Interviewer: The target is a bacterial DUF1059 domain-containing protein, with this sequence: MKSMKCSDLGGACDLEFKGDTFEEIEAQSKQHGMEMMQQKDAAHLKAMEAMRELMKSPEDMEAWYQGKKAEFEAL

The starting design is a 72-residue minibinder: NRESDREAILLFKVMIEIFKDLGDLKAAREMERLLRRLKRAVRRGDEREVERVKKAGYRVIEEWMKKNKFNV

Here is the predicted structure of the unmutated complex.
């Protein structure tokens, strides 16, 4: 059982996600992000904009994803 | 309320730019249509239409996020 935080994945808070696979953590992080957007949380909206500036192409998004998956695997 | 409506407009604008940056022009165009509807409904004070458009936009975003590697 490994854990990563919302902020480890580009979010704005310290909520922990736990799972045996990165895909389990990714699913929790996506659900949390959707909940924050529905609640109009300003910090998470700013985090989305920062992530957009960081990932300006599909290639940048894939590189980011693989980097986070590697971080998970090393835990 | 008006703060919530403004935040939804901001979210739609942010998502449009994300969709364009990532090359999903179909999603970008769909969200642009919804943004125009949202702005019109807000201007008219049509609260039921505002809620319908907000729900439609959130579902587009949710379905897109499920299919893509974008996390936040």
């Amino acid at each position: 059982m490994k854990s990563m935080k919302c902020s480890d994945l580009g979010g704005a808070c310290d909520l922990e996600f736990k799972g045996d696979t990165f895909e389990e953590i990714e699913a929790q992080s996506k659900q949390h992000g959707m909940e924050m957007m529905q609640q109009k949380d300003a910090a998470h909206l700013k985090a989305m904009e920062a992530m957009r500036e960081l990932m300006k192409s599909p290639e940048d998004m894939e590189a980011w994803y693989q980097g986070k998956k590697a971080e998970f695997e090393a835990l | 309320n008006r703060e919530s409506d403004r935040e939804a407009i901001l979210l739609f604008k942010v998502m449009i730019e994300i969709f364009k940056d990532l090359g999903d022009l179909k999603a970008a165009r769909e969200m642009e249509r919804l943004l125009r509807r949202l702005k019109r409904a807000v201007r008219r004070g049509d609260e039921r239409e505002v809620e319908r458009v907000k729900k439609a936009g959130y579902r587009v975003i949710e379905e897109w996020m499920k299919k893509n590697k974008f996390n936040v």

What is the site like?

Designer: It is mostly helical, with methionines such as Met34, Met37, Met48 and Met61, several aromatic residues, and charged ones including Lys40 and Arg52. Every structure and binding outcome here is predicted, not measured. Each variant is built on the best design so far, the incumbent, and compared with it.

Interviewer: Does mutating the binder's Phe70 to Trp make it a weaker binder?

Designer: The starting design has no reliable pose, so this loop residue has no contacts to describe. The variant is predicted to be about equivalent. It has no reliable pose either, and the start remains the incumbent.

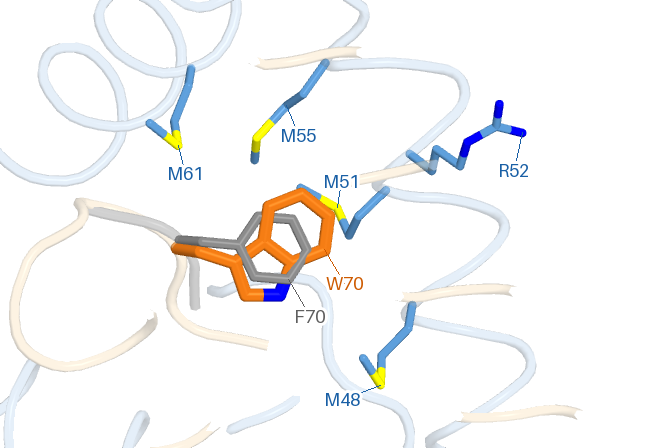
Phe70 to Trp, with the old side chain gray, the new one orange, and target Met48, Met51, Arg52, Met55 and Met61 blue. Here and below, any dashes link polar atoms that lie close in one sampled model; some don't hold up in repeat predictions, and the text doesn't count them.

Interviewer: What does Asn71 to Met do to the interaction?

Designer: Asn71, in the same terminal loop, also lacks dependable contacts. The mutation greatly tightens the predicted interaction and is carried forward. Met71 nestles against target Phe22, Glu26, Ser29, Lys30, Trp64 and Tyr65. A flexible, nonpolar side chain probably suits this aromatic pocket better than a short amide.

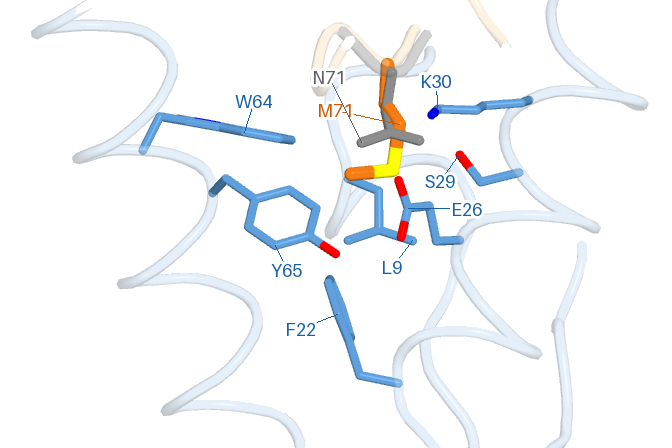
Asn71 to Met, with target Phe22, Ser29, Trp64 and Tyr65.

Interviewer: Suppose I introduce Asn68 to Asp and Phe70 to Tyr together. What happens?

Designer: Asn68 has a backbone hydrogen bond with target Lys30, and Phe70 rests on target Met51 and Met55. Predicted binding decreases sharply, and the variant cannot be placed with confidence. The added charge or the hydroxyl near methionines may be unwelcome, but neither mutation can be blamed alone.

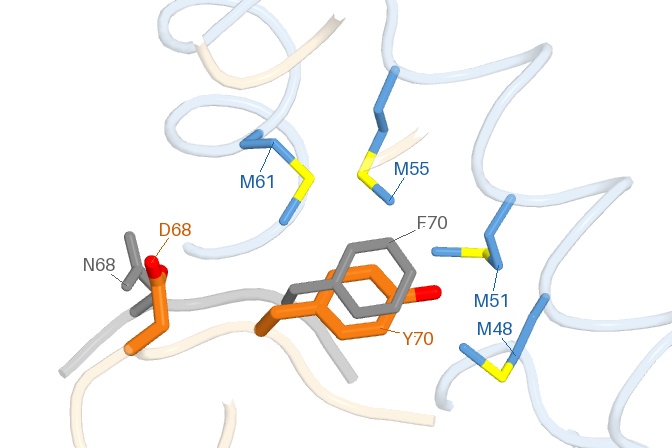
Asn68 to Asp and Phe70 to Tyr, with target Met48, Met51, Met55 and Met61.

Interviewer: Would you keep Leu22 to Gln or drop it?

Designer: Leu22, on the binder's first helix, touches target Ser57, Pro58 and Met61. Keep the mutation; predicted binding improves. Gln22 still touches Met61 and hydrogen-bonds to the target backbone at Met55 and Ser57, so its amide likely satisfies exposed polar groups in that loop. Binder Asn68 also reaches Met61.

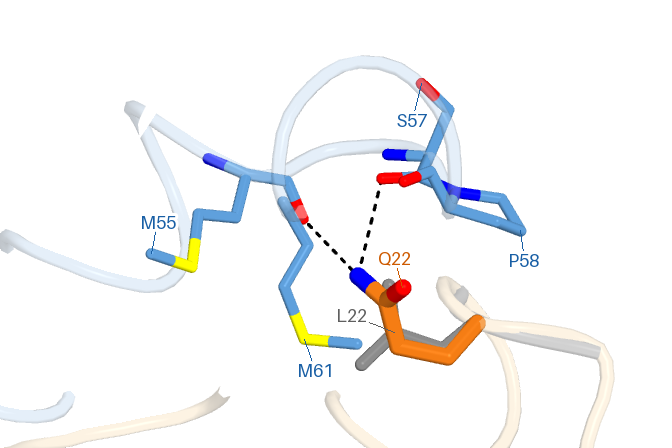
Leu22 to Gln, with target Met55, Ser57, Pro58 and Met61.

Interviewer: Is the binder weaker with Met71 to Trp?

Designer: Met71 occupies the pocket lined by target Phe22, Trp64 and Tyr65. Yes, it is predicted to be much weaker. Trp71 hydrogen-bonds to target Ser29 but loses Phe22. Contacts also shift elsewhere, with binder Ser4 losing its hydrogen bond to target Lys40. The rigid ring may be too bulky to sit as methionine does.

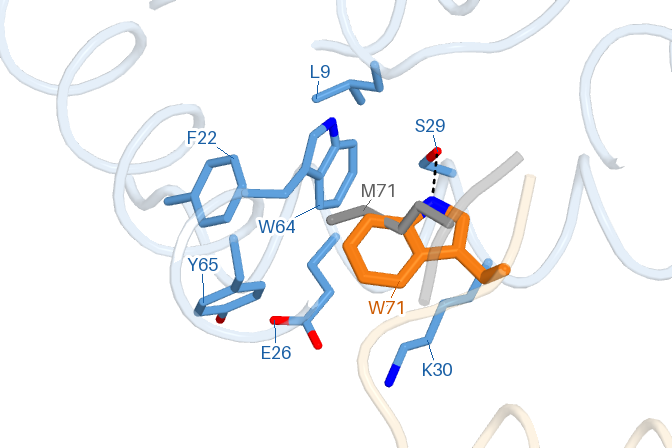
Met71 to Trp, with target Phe22, Ser29, Trp64 and Tyr65.

Interviewer: Tell me what Gln22 to Ala does.

Designer: Gln22 bonds to the backbone of target Met55 and Ser57 and touches Met61. The mutation severely loosens the modelled interaction, leaving no dependable pose. Alanine presumably offers neither glutamine's hydrogen bonds nor leucine's packing.

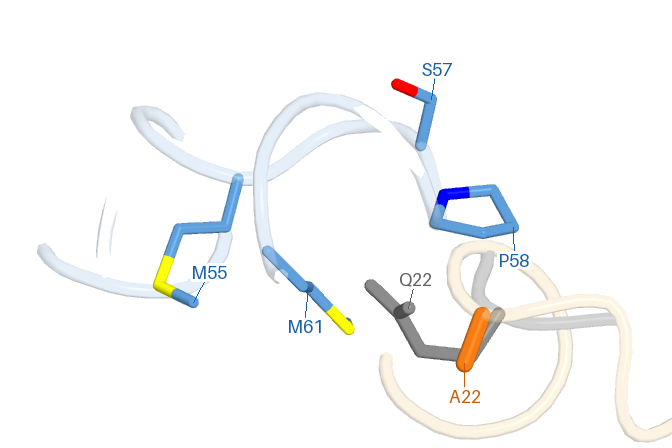
Gln22 to Ala, with target Met55, Ser57, Pro58 and Met61.

Interviewer: What happens if I introduce Phe70 to Trp on the current incumbent?

Designer: Here Phe70 lies against target Met51 and Met55. Predicted binding increases, making this the incumbent. Trp70 keeps both contacts and adds target Met48, Arg52 and Met61. The same mutation makes no clear difference in the starting design, so the larger ring probably helps only once other residues hold the binder in place.

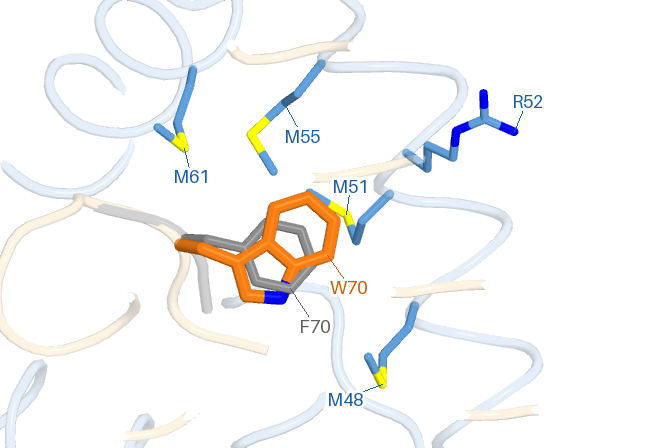
Phe70 to Trp, with target Met48, Met51, Arg52, Met55 and Met61.

Interviewer: Keep or drop Trp70 to Ser?

Designer: Trp70 spans that methionine-rich patch. Drop the variant; predicted binding suffers badly. No convincing pose remains, likely because a small, polar serine cannot cover a broad nonpolar surface.

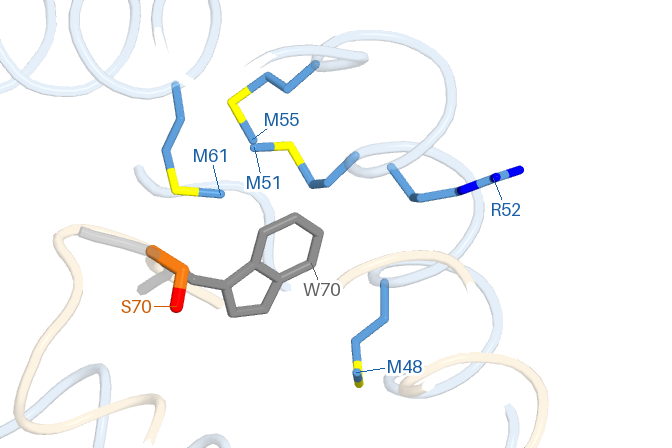
Trp70 to Ser, with target Met48, Met51, Arg52, Met55 and Met61.

Interviewer: Do Lys54 to Val and Tyr58 to Leu together weaken the binder?

Designer: Both sit on its third helix, Lys54 near the similarly charged target Lys40 and Tyr58 against target Gln38. The variant is predicted to be stronger, in fact, and both mutations carry forward. Val54 only grazes Lys40, while Leu58 meets target Met34, Met37 and Gln38. Reduced repulsion and better nonpolar packing are both plausible, but their contributions cannot be separated.

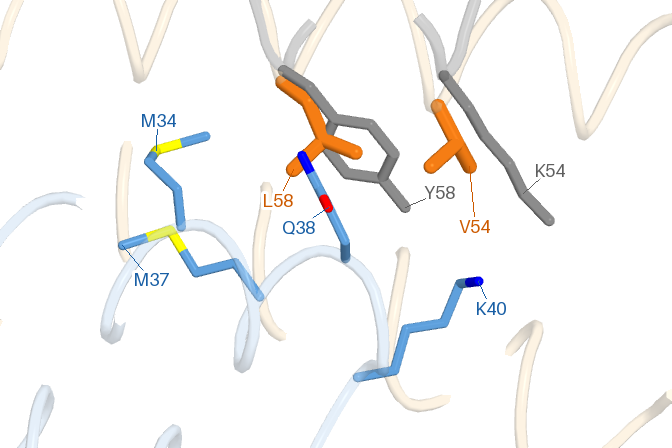
Lys54 to Val and Tyr58 to Leu, with target Met34, Met37, Gln38 and Lys40.

Interviewer: How does Glu7 to Leu affect the interaction?

Designer: Glu7, on the first helix, lies against target Lys40 and Leu45. The computed interaction tightens, and this variant becomes the incumbent. Leu7 retains those neighbours and adds target Ala42. Alanine, leucine and the lysine's hydrocarbon stem probably favor a nonpolar partner.

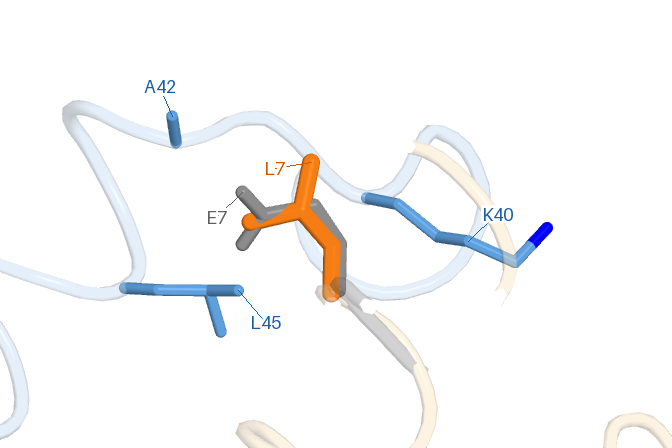
Glu7 to Leu, with target Lys40, Ala42 and Leu45.

Interviewer: If I mutate binder Glu62 to Met, what happens?

Designer: That third-helix glutamate touches target Met34. Predicted binding stays put, and so does the incumbent. Met62 touches only the same residue, so the extra hydrophobicity apparently adds little.

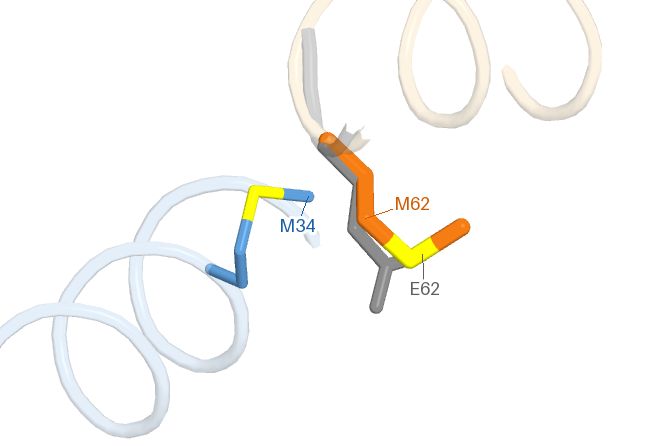
Binder Glu62 to Met, with target Met34.

Interviewer: Would you keep Lys69 to Pro?

Designer: Lys69, in the binder's loop, forms a salt bridge with target Glu62 and leans on target Tyr65. Either way; predicted binding hardly shifts, so the incumbent stands. Pro69 loses the bridge but touches target Met61 and Tyr65, which may compensate.

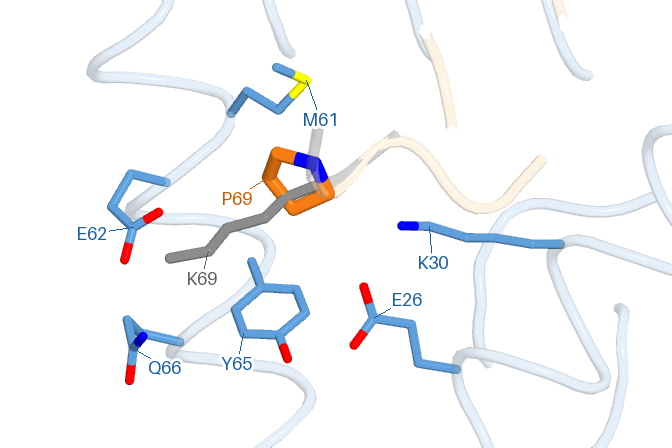
Lys69 to Pro, with target Met61, Glu62 and Tyr65.

Interviewer: Does Val14 to Ile make a weaker binder?

Designer: Val14, on the first helix, contacts target Met48 and Glu49. It is predicted to be no weaker, just equivalent, so valine stays. Ile14 adds target Leu45 while binder Met15 loses Met48, possibly an even trade.

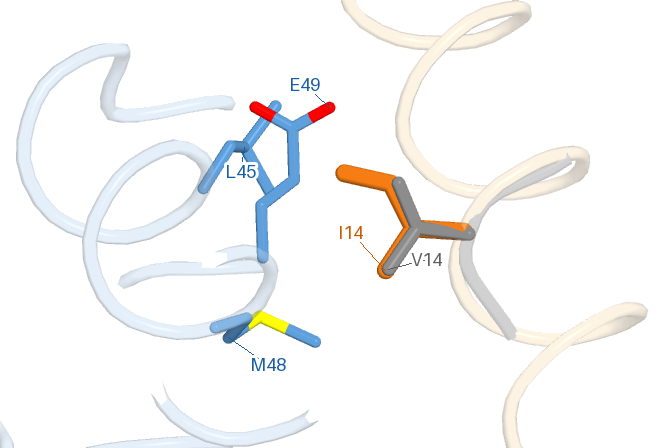
Val14 to Ile, with target Leu45, Met48 and Glu49.

Interviewer: What does Trp70 to Glu do to the interaction?

Designer: Trp70 covers the target's methionine patch and Arg52. The predicted interaction loosens drastically, with no trustworthy pose. Any attraction to the arginine seems unable to offset losing the ring and placing a charge among methionines.

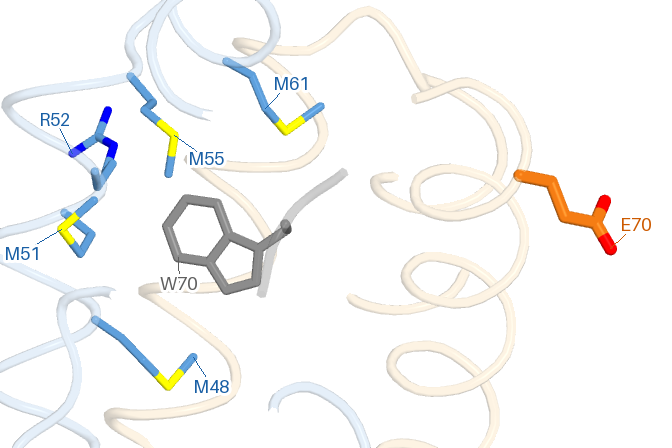
Trp70 to Glu, laid onto the incumbent's pose, with target Met48, Met51, Arg52, Met55 and Met61.

Interviewer: Say I introduce Val72 to Arg. What happens to binding?

Designer: Val72 ends the binder chain, against target Gly10, Met48 and Met51. Predicted binding decreases steeply, and the binder's placement becomes uncertain. A long, charged side chain probably fits poorly in that nonpolar corner.

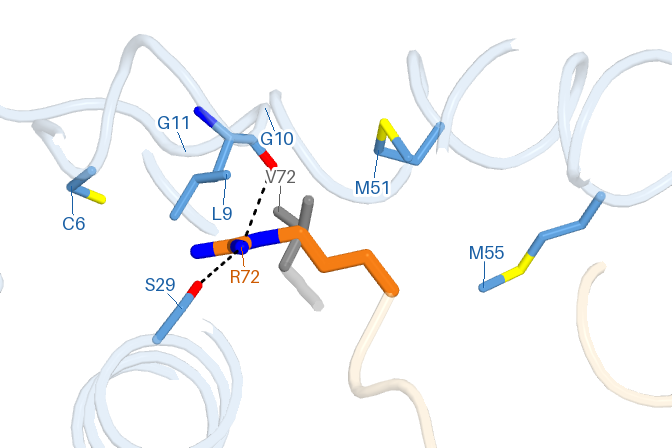
Val72 to Arg, with target Leu9, Gly10, Gly11, Met51 and Met55.

Interviewer: Would you keep or drop Lys69 to Leu?

Designer: Lys69 has its salt bridge to target Glu62 and its contact with Tyr65. Either way; expected binding is about the same, and lysine stays. Leu69 rests on target Met61, Glu62 and Tyr65. As with proline, the bridge appears replaceable by packing.

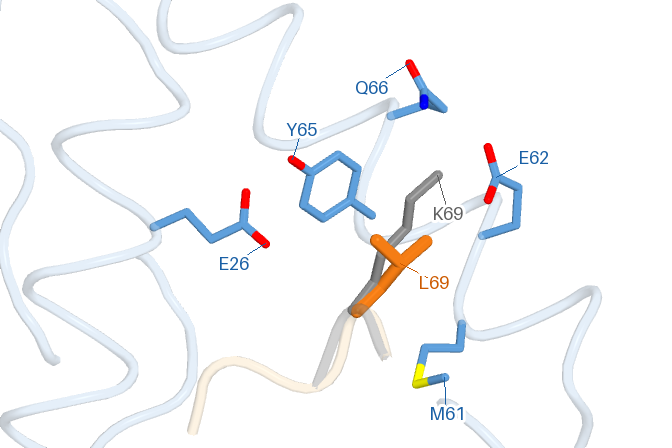
Lys69 to Leu, with target Met61, Glu62 and Tyr65.

Interviewer: Which design ranks best overall?

Designer: The incumbent, carrying Glu7 to Leu, Leu22 to Gln, Lys54 to Val, Tyr58 to Leu, Phe70 to Trp and Asn71 to Met. It is predicted to bind far better than the start, with a confidently modelled interface. Its sequence is: NRESDRLAILLFKVMIEIFKDQGDLKAAREMERLLRRLKRAVRRGDEREVERVVKAGLRVIEEWMKKNKWMV

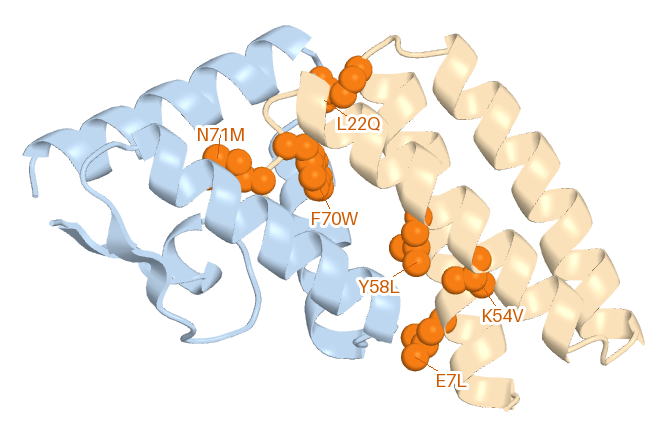
The final complex, with the target pale blue, the binder pale orange, and side chains that differ from the start as orange spheres.

Interviewer: So what does this target want from a binder?

Designer: The predictions favor a hydrophobic end to the binder's loop: tryptophan at 70 over the methionine patch, flexible methionine at 71 in the aromatic pocket, and compact valine at 72. On the first helix they favor leucine at 7 and a glutamine at 22 that can hydrogen-bond to the target backbone. On the third, they favor valine at 54 and leucine at 58 as a pair. Binder Glu17 and Asp21 form modelled salt bridges with target Arg52, though no variant tests them.

Binder positions 14, 62 and 69 tolerate the substitutions tried. The predictions argue against serine or glutamate at 70, asparagine or tryptophan at 71, arginine at 72, alanine at 22, and Asp68 combined with Tyr70.